The binder in this example, an antibody Fv, covers a patch of the target built from neighbouring strands and the loops that join them. One side of the patch is nonpolar, with V48 and V72 on strands and F76 on a loop. The other side is polar and charged: E93 and E95 lie close to a flexible, glycine-containing stretch, N96 to G98, which runs into R99 and D100. R46 and D51 add further charge at the edge. A binder here must therefore cover greasy surface, match charges of both signs and make use of exposed backbone.

The target is an EfeO-type cupredoxin-like domain-containing protein from Actinomycetota. Nothing here was measured: the structures were computed, and binding effects were judged in silico from a model's score for the interface.

Target sequence: MRSKTAIRKPVGSIGAVVATALLAGACGGGSGSSSVAVEPEDGVLRIVADDTHDFDADAYVVSAGELRVDYVQSGFQNHTLVIEGIEDQMRLEVENGGRDSGTVTLQPGRYIIYCDVAGHRDGGMEARLLVE

Starting design, VH and VL: VH: QVQLQQSGPELVRPGVSVKISCKGSGHDSDNYLMHWVRQSHVKSLEWIGVIFAEFDKINYNQRFKGKATMTVDKSSSTAYLELARLTSEDSAIYYCSRNDYYSTSITHYWGQGTTLTVSS VL: DIMLTQSPLSLPVSLGDQASISCRSSQGLLYSNGNTYLEWYLQKPGQSPKLLIYKVSNRYSGVPDRFSGSGSGTDFILKISRVEAEDLGVYYCFQINGDSFTFGGGTKLEIK

Co-folded model of the target and the binder:
């Protein structure tokens, strides 16, 4: 079992490099290029949003099969969580410091998770989901 | 089910501080918002602030910055509101209110209120 | 600050009447996600406020269907189709807009 070393930057750490990363817009739920991926704990993948159009990590790594997801809002803004290409299989929604939970069954592969609220994905609210 | 029990009434002199408690029972999650609200005869309901129980994140109404301090003790499931430099204008009933959001649905809980009287 | 102005301040009714209570915001309450976080509460004498309506028009659990909320932008209305004795008290609107939270001044629903 890997260590739970957090890879998200502290809130409010913004520099010129961060602005450039936001313009890239192609992938990643965060604005950085952190190499450490978040893994499930006790069989549950926890994903945290905030008010910066961001997930708490750029990448998540899970095993193939049934995945249990807890989605948590650490701020107020409404956000969703979907998986590109299979949005109809799980759509979680959070707001106002709340949570949502769901399950999805995944084959091995590389997936993208994102927020489908208008403008949020383009603003950087996406991340990689690596299923091994 | 969540129940919120607030500390008893307070009668204090101007200039002191008071700390009101809001103890929760039946909690099965740390992921909720705790609001503090006061009600006076003059200004009716006023929102004081909100604290995120899990994230130690706090947002105050600007009118209460420097007056109010909100904290949560997770080990005792108790939220606190401390009020400083009390004046007679702080005499009111103070409520804690908990909001649990699941998806986009809400569950609300209210404490019974704590009456604060600041005698001049 | 966002201000909420309720009218009327006092609304005398007979039991069985329809009642309408207005809440006007000093600015639009449409959030970027397309939602409006406007709530209605009832406070009966000696009790804590109780949630009736959230997100403009959604009835909270256990609230009778004679209560309905509507509105958009800056203008919101709570309607009670047939007032019953247990509906008497003070009604408050409340708005959430990011880090801004505001109560209206209240409307007292009372028997003529």
């Amino acid at each position: 079992m890997r260590s739970k070393t957090a890879i998200r930057k502290p809130v409010g750490s913004i520099g010129a490099v961060v602005a450039t990363a936001l313009l890239a817009g192609a992938c990643g739920g965060g604005s950085g290029s952190s190499s450490v991926a978040v893994e499930p704990e006790d069989g549950v993948l926890r994903i945290v949003a905030d008010d910066t159009h961001d997930f708490d990590a750029d990448a998540y790594v899970v095993s193939a099969g049934e995945l249990r997801v807890d989605y948590v809002q650490s701020g107020f803004q409404n956000h969703t969580l979907v998986i590109e290409g299979i949005e109809d299989q799980m759509r979680l929604e959070v707001e106002n410091g709340g949570r949502d939970s769901g399950t999805v069954t995944l084959q091995p592969g590389r997936y993208i998770i994102y927020c489908d609220v208008a403008g949020h994905r383009d603003g950087g609210m996406e991340a990689r989901l690596l299923v091994e | 089910q969540v129940q919120l029990q607030q500390s008893g009434p307070e009668l204090v002199r101007p200039g002191v501080s008071v700390k009101i408690s809001c103890k929760g029972s039946g909690h099965d999650s740390d992921n909720y918002l705790m609001h503090w609200v006061r009600q006076s005869h003059v200004k009716s309901l006023e929102w004081i602030g909100v604290i995120f129980a899990e994230f130690d994140k706090i947002n105050y109404n600007q009118r209460f910055k420097g007056k109010a301090t909100m904290t949560v003790d997770k080990s005792s499931s108790t939220a606190y509101l401390e009020l400083a430099r009390l004046t007679s204008e702080d005499s009111a009933i103070y409520y804690c209110s908990r909001n649990d959001y699941y998806s986009t649905s809400i569950t609300h809980y209210w404490g019974q209120g704590t009456t604060l009287t600041v005698s001049s | 600050d966002i201000m909420l102005t309720q009218s009327p301040l006092s609304l005398p009714v007979s039991l069985g009447d329809q009642a309408s209570i207005s809440c006007r915001s000093s600015q639009g309450l449409l959030y970027s996600n397309g939602n409006t976080y406007l709530e209605w509460y009832l406070q009966k004498p000696g009790q804590s406020p109780k949630l009736l309506i959230y997100k403009v028009s959604n009835r909270y659990s256990g609230v009778p269907d004679r209560f309905s909320g509507s509105g958009s932008g800056t203008d919101f209305i709570l309607k009670i189709s047939r007032v019953e004795a247990e509906d008497l008290g003070v009604y408050y609107c409340f708005q959430i807009n990011g880090d801004s939270f505001t109560f209206g001044g209240g409307t007292k629903l009372e028997i003529k």

Residues are numbered sequentially along each chain. In the starting design, the heavy chain did most of the work. VH F52 and F55 covered the nonpolar side, VH E54 and K57 paired with R46 and D51, and the third heavy-chain loop, CDR-H3, lay along E93 to D100. From the light chain, VL K55 formed a salt bridge with E95 and VL F101 packed on F76. This design was the first incumbent.

## VH L33F/V50T

The predicted effect of VH L33F/V50T on binding was negative, and the incumbent stayed in place. L33, in CDR-H1, had packed on target N96 and G97; the larger F33 reached G75 and F76 as well. V50, in CDR-H2, had packed on F76, but T50 held no steady contact. The VH K57 salt bridge with D51 and the packing of VH T104 on E95 also disappeared. Swapping nonpolar valine for a more polar residue beside F76 may have cost more than the larger ring gained, though the pair was not separated.

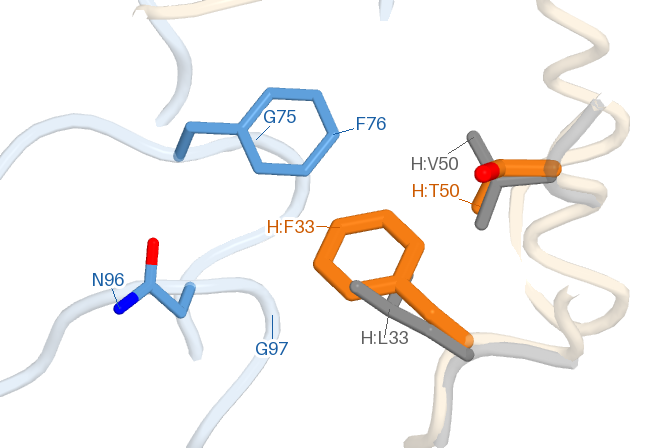
VH L33F and V50T near target G75, F76, N96 and G97, with old side chains gray, new ones orange and target residues blue; the old binder is laid onto the new pose. Only one of the repeated predictions is pictured each time, with dashes for its possible hydrogen bonds; the description keeps to bonds found in a majority of the models.

## VH Y102N/VL G98I

With VH Y102N/VL G98I, binding was predicted to come out far weaker than for the incumbent, which was kept. In CDR-H3, Y102 had packed on target R99 and D100. VL G98, in CDR-L3, had made only marginal contact with F76. The model could not place the variant reliably, so its new contacts are unknown. One plausible cost is the tyrosine ring, whose broad surface against R99 a small asparagine cannot replace.

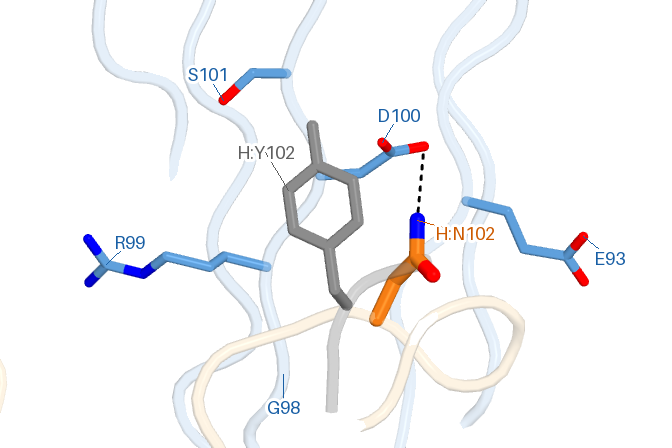
VH Y102N near target E93, G98, R99, D100 and S101.

## VH S29Y/F55N/VL G98M

Against the incumbent, VH S29Y/F55N/VL G98M was predicted to lose heavily on binding, and it was set aside. S29 in CDR-H1 had only grazed target R99, and VL G98 had only grazed F76. F55 in CDR-H2 had much more at stake, packing on V48, V72 and S74. No trustworthy pose emerged for the variant. Polar asparagine is a poor match for a valine-lined surface, which may explain part of the loss.

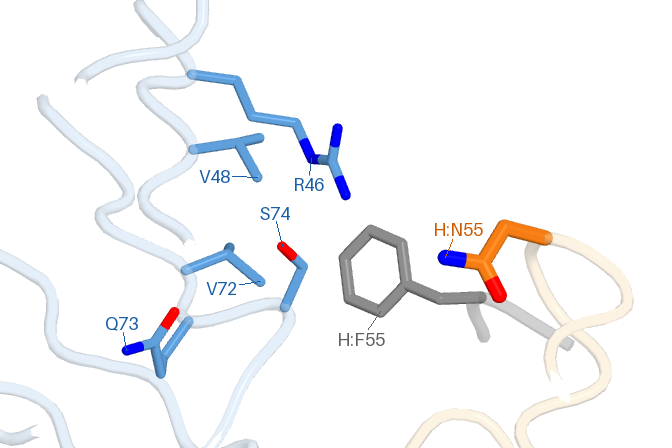
VH F55N near target R46, V48, V72, Q73 and S74, with the variant laid onto the earlier design's pose.

## VH Y101E/VL K55H

The effect of VH Y101E/VL K55H on binding was predicted to be strongly negative, so the incumbent was retained. Y101, in CDR-H3, had packed on target N96 while its backbone hydrogen-bonded with that of R99. VL K55, in CDR-L2, had formed a salt bridge with E95. The variant's pose was too uncertain to show what replaced these contacts. Both changes probably worsened the charge match around acidic E95, one by adding a negative charge nearby and the other by giving up lysine's dependable positive one.

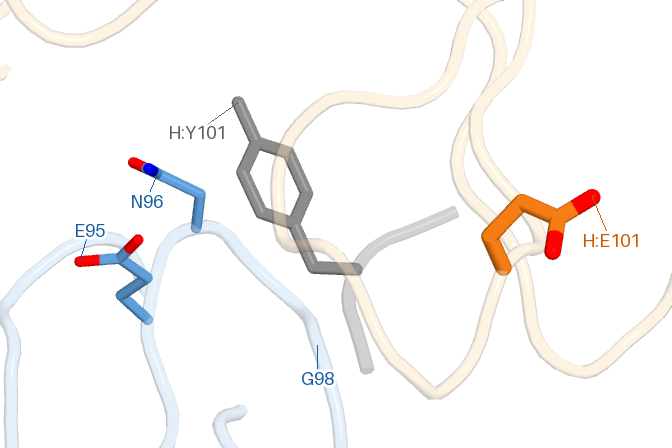
VH Y101E near target E95, N96 and G98, with the variant laid onto the earlier design's pose.

## VH N31A/K57R

With VH N31A/K57R, binding was expected to be far weaker than for the incumbent, which carried on unchanged. The N31 side chain, in CDR-H1, had hydrogen-bonded to the backbone of target G97 and G98. K57, in CDR-H2, had paired with D51 and hydrogen-bonded to the backbone of S74. The variant's contacts could not be modelled with confidence. Arginine keeps the positive charge, so charge alone does not account for the result; alanine, however, has no polar group with which to replace asparagine's hydrogen bonds.

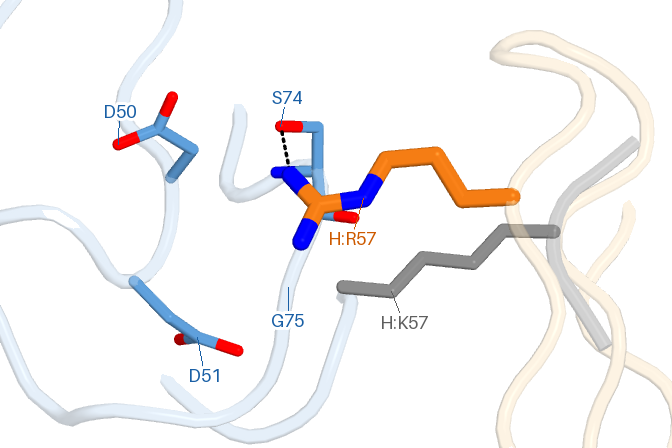
VH K57R near target D50, D51, S74 and G75.

## VH S103N/VL K55Y

Against the incumbent, VH S103N/VL K55Y was predicted to lose on binding, and it was not carried forward. At CDR-H3 position 103, the backbone hydrogen bond with target R99 survived, and N103 added a hydrogen bond and packing on D100. On the light chain, Y55 kept a hydrogen bond to E95 but not the salt bridge. VH T104 also stopped packing on E95. Loss of the positive charge facing E95 is a likely contributor, since the new contacts at position 103 did not rescue the variant.

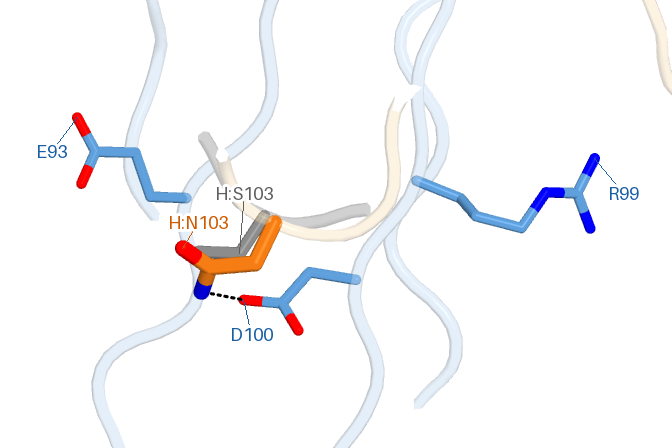
VH S103N near target E93, R99 and D100.

## VH Y101W/Y102D/VL G98H

The predicted effect of VH Y101W/Y102D/VL G98H on binding was strongly negative, leaving the incumbent as it was. The two neighbouring tyrosines of CDR-H3 had packed on target N96 (Y101) and on R99 and D100 (Y102), while VL G98 had made only slight contact with F76. The variant had no dependable pose. As with Y102N, the change at 102 removed an aromatic ring from the surface of R99, and aspartate also put a negative charge near D100. How much Y101W or G98H contributed cannot be told.

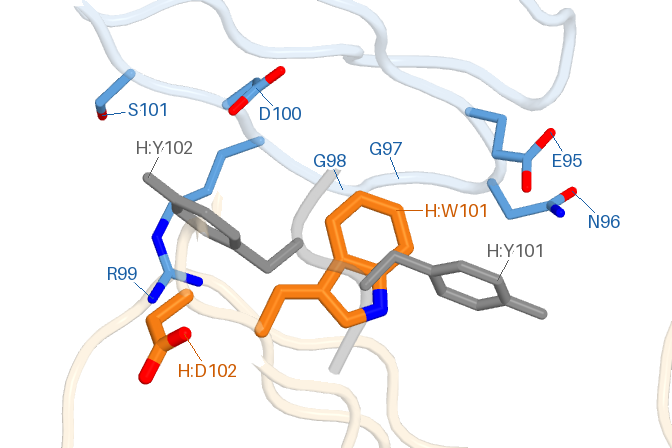
VH Y101W and Y102D near target E95, N96, G97, G98, R99, D100 and S101, with the variant laid onto the earlier design's pose.

## VH K57S/S103T

With VH K57S/S103T, binding was modelled as far weaker than for the incumbent, which remained the reference. K57 had joined target D51 through a salt bridge and the backbone of S74 through a hydrogen bond. S103 had contributed a backbone-to-backbone hydrogen bond with R99. The variant's pose was unreliable, so the fate of these contacts is unknown. Serine is short and uncharged and could not have kept the salt bridge, whereas threonine differs from serine only modestly.

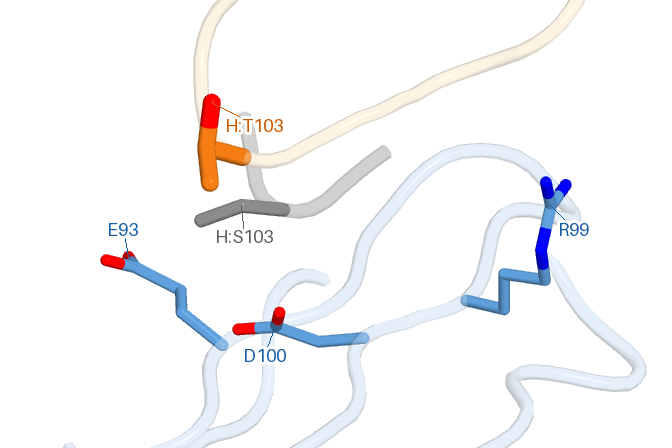
VH S103T near target E93, R99 and D100, with the variant laid onto the earlier design's pose.

## VH F55L/T104S

Against the incumbent, VH F55L/T104S was predicted to lose by a wide margin on binding, and it was dropped. F55 had packed on target V48, V72 and S74, and T104, in CDR-H3, on E93 and E95. No confident arrangement was found for the variant. Both changes trimmed nonpolar bulk from places where the binder had relied on packing, which may be the common cause.

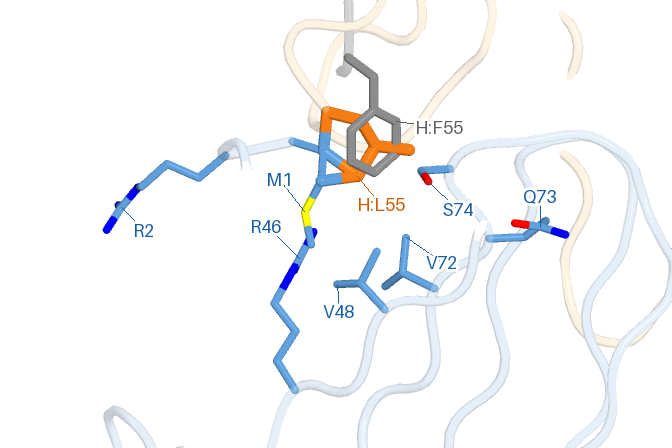
VH F55L near target M1, R2, R46, V48, V72, Q73 and S74.

## VH Y101N/VL N33D

The effect of VH Y101N/VL N33D on binding was predicted to be positive, and this variant became the new incumbent. Y101 had packed on target N96; the N101 side chain instead hydrogen-bonded to the backbone of N96, and the backbone pairing with R99 persisted. VL N33, in CDR-L1, had packed on N78; D33 packed on Q77 and N78 and hydrogen-bonded to the backbone of N78. Elsewhere, VH Y102 gained a hydrogen bond to D100 and VL N35 one to E95. In exchange, VH N31 lost its bond to the G98 backbone, VH K57 its salt bridge with D51, and VL Y37 its packing on E95. Small polar side chains seem to suit the exposed backbone here, but the two changes were not tested apart.

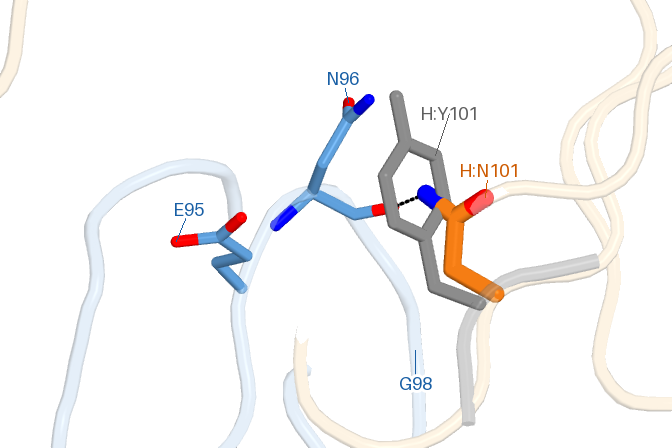
VH Y101N near target E95, N96 and G98.

## VH K57L/VL N35H/G98I

With VH K57L/VL N35H/G98I, binding was predicted to be far weaker than for the new incumbent, which was kept. The binder's pose shifted. K57 gave up its hydrogen bond to the backbone of target S74, and L57 packed on V11 instead. In CDR-L1, VL N35 lost its hydrogen bond to E95, with H35 packing on N78. VL I98 packed on A16, and VH Y102 lost its bond to D100. The new nonpolar contacts apparently did not repay the lost polar ones.

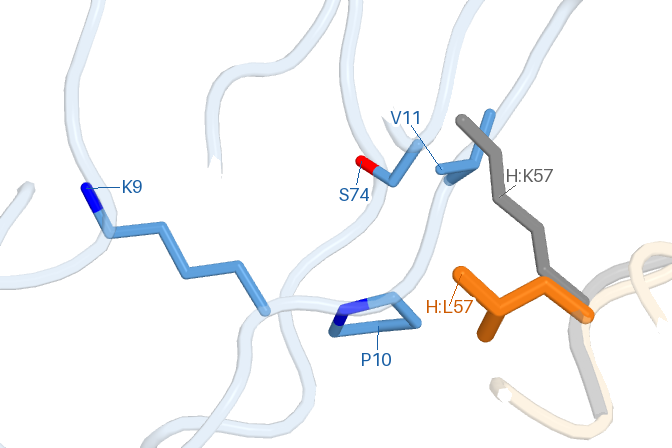
VH K57L near target K9, P10, V11 and S74, with the old binder laid onto the new pose.

## VH F52P/Y102M/S103R

Against the incumbent, VH F52P/Y102M/S103R was predicted to lose badly on binding, and it went no further. F52, in CDR-H2, had packed on target S74, G75, F76 and G97; P52 only brushed S74. M102 kept little more than a touch on R99. R103 gained a salt bridge with D100 but lost the backbone hydrogen bond with R99. The pose shifted, and the hydrogen bonds from VH K57 to S74 and from VL N35 to E95 were lost. Removing two aromatic rings probably exposed more surface than one new salt bridge could offset.

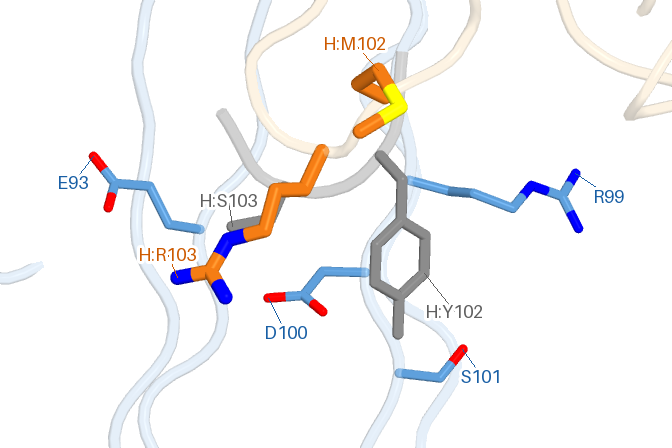
VH S103R and Y102M near target E93, R99, D100 and S101.

## VH L33V/T104L/VL Y31L

The predicted effect of VH L33V/T104L/VL Y31L on binding was positive, and the variant replaced the incumbent. V33 still packed on target G97, though no longer on N96. L104 kept T104's packing on E93 and E95 and added V94. In CDR-L1, L31 packed on Q77, as Y31 had. The pose shifted: VL D33 gained a backbone hydrogen bond to Q77 and VL I96 packed on F76, while hydrogen bonds from VH N101 to N96, VH Y102 to D100 and VL N35 to E95 were lost. Leucine's larger nonpolar surface beside V94 is a reasonable partial explanation, but the three changes came as a set.

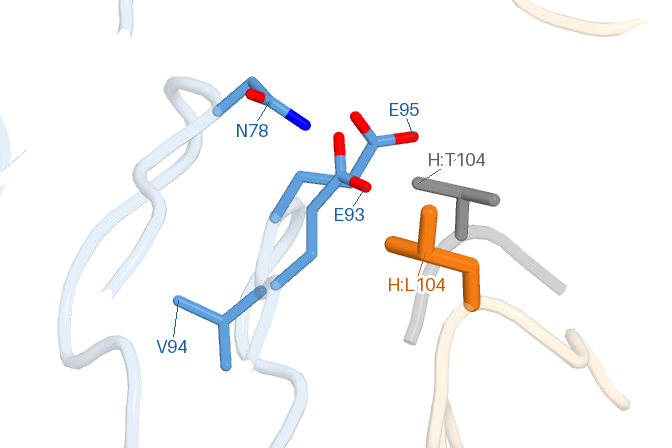
VH T104L near target N78, E93, V94 and E95.

## VH A53F/F55L/VL I96V

With VH A53F/F55L/VL I96V, binding was computed to be far weaker than for the incumbent, which stood. L55 still packed on target V72 and S74 but no longer on V48. F53 found no steady partner, just as A53 had none, and VL V96 kept the packing on F76. With the pose shifted, VH L104 lost E93 and V94, and VL K55 stopped packing on E95. Leucine is smaller than phenylalanine, which fits the reduced cover over the valines.

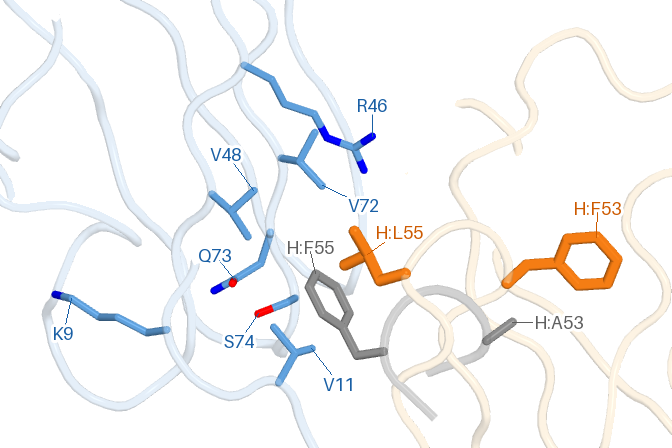
VH F55L and A53F near target K9, V11, R46, V48, V72, Q73 and S74.

## VH N31Y/VL S32I/D33T

Against the incumbent, VH N31Y/VL S32I/D33T was predicted to lose heavily on binding, so nothing was carried forward. N31 had by now come to pack on target R99. VL S32 had hydrogen-bonded to H53 and Q77 through its side chain and to H120 through its backbone. VL D33 had bonded to the backbone of N78 through its side chain and to Q77 through its own backbone. The variant could not be placed reliably. Isoleucine cannot form the side-chain hydrogen bonds that serine made, a likely part of the cost.

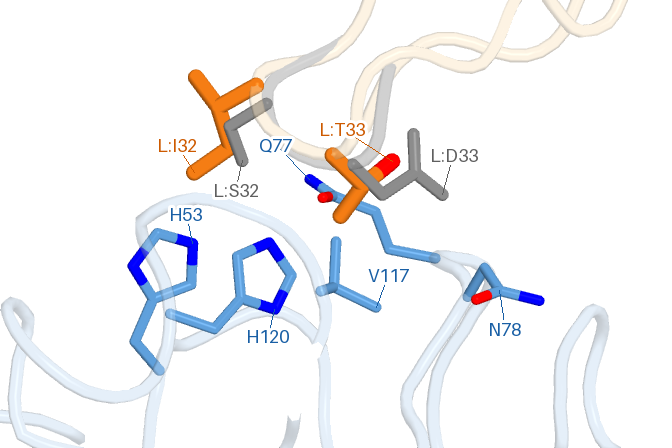
VL D33T and S32I near target H53, Q77, N78, V117 and H120, with the variant laid onto the earlier design's pose.

## VH E54L/N99I

The effect of VH E54L/N99I on binding was predicted to be neutral, and the incumbent was kept. E54, in CDR-H2, had formed a salt bridge with target R46; L54 packed on V72 instead. At position 99 in CDR-H3, asparagine and isoleucine alike made only slight contact with N96. The pose shifted somewhat. Nonpolar packing may have made up for the lost charge pair, though an effect of N99I could be hidden in the balance.

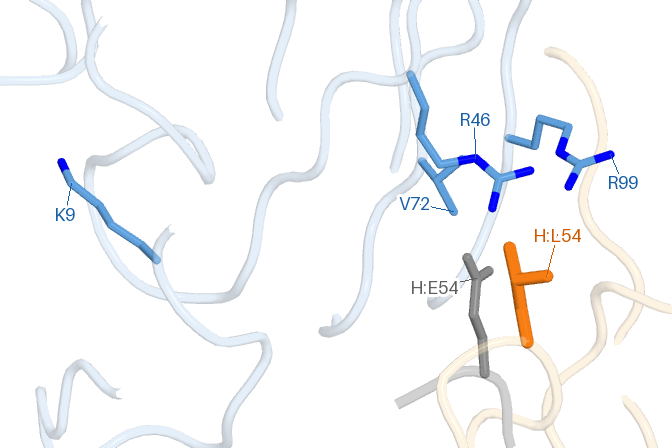
VH E54L near target K9, R46, V72 and R99.

## VH N99I/VL F101L

With VH N99I/VL F101L, binding was predicted to come out stronger than for the incumbent, and the variant took its place. VH I99 again only grazed target N96. In CDR-L3, L101 packed on F76, as F101 had. The pose shifted, but the listed contacts do not explain the gain, nor do they show which change produced it.

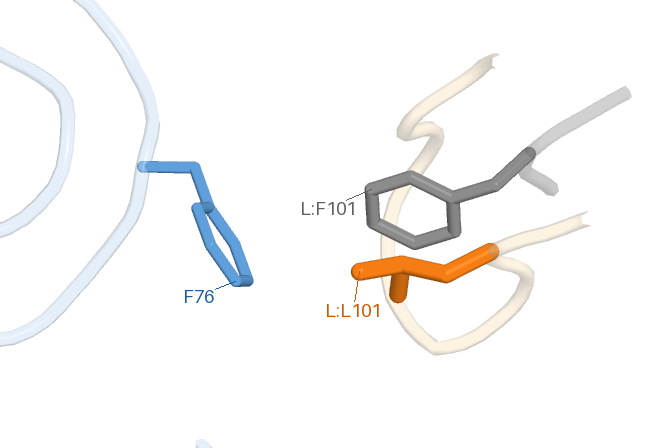
VL F101L near target F76.

## The final design

This last variant was the best design overall, predicted to bind far more strongly than the starting one. It carried VH L33V, N99I, Y101N and T104L, with VL Y31L, N33D and F101L.

Final design, VH and VL: VH: QVQLQQSGPELVRPGVSVKISCKGSGHDSDNYVMHWVRQSHVKSLEWIGVIFAEFDKINYNQRFKGKATMTVDKSSSTAYLELARLTSEDSAIYYCSRIDNYSLSITHYWGQGTTLTVSS VL: DIMLTQSPLSLPVSLGDQASISCRSSQGLLLSDGNTYLEWYLQKPGQSPKLLIYKVSNRYSGVPDRFSGSGSGTDFILKISRVEAEDLGVYYCFQINGDSLTFGGGTKLEIK

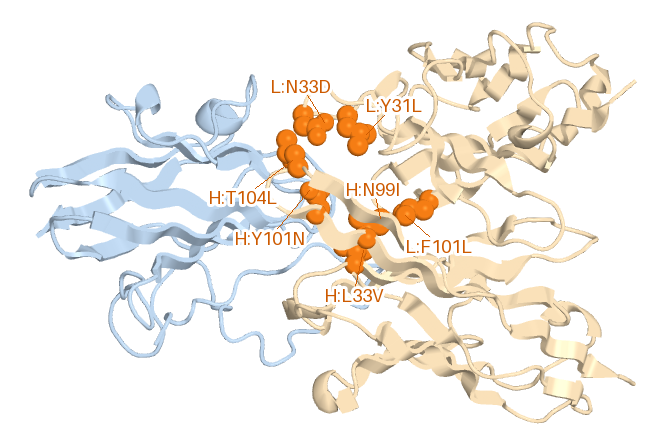
The whole final complex, with the target pale blue, the binder pale orange and the side chains that differ from the start shown as orange spheres.

## What this target wants from a binder

The predictions favor aromatic bulk from CDR-H2 over the nonpolar side of the patch. VH F55 covered V48 and V72, and every variant that replaced it, with asparagine or leucine, fell far behind. VH F52 beside F76 looks similar, on the evidence of one combined variant. VH V50 is best left nonpolar, while VL 101 tolerated leucine against F76.

Along E93 to D100, the predictions favor a mixed surface. A leucine at VH 104 suited E93, V94 and E95; an asparagine at VH 101 accompanied a gain, whereas glutamate and tryptophan accompanied large losses. Tyrosine at VH 102 should stay over R99, and serine at VH 103 should keep its backbone pairing there. Valine at VH 33 appeared in a better variant and phenylalanine in a worse one.

Polar and charged positions deserve equal care. The predictions favor lysine at VL 55 facing E95, aspartate at VL 33 near Q77 and N78, and lysine at VH 57, whose hydrogen bond to S74 outlasted its salt bridge with D51. The VH E54 pairing with R46 seems more negotiable.

What to avoid is acidic side chains near E95 and D100, smaller or polar replacements for the key aromatics, and bulk at VL G98, which appeared only in variants that fared far worse. Almost all of these lessons come from changes made together, so each is a lead to test singly rather than a settled rule.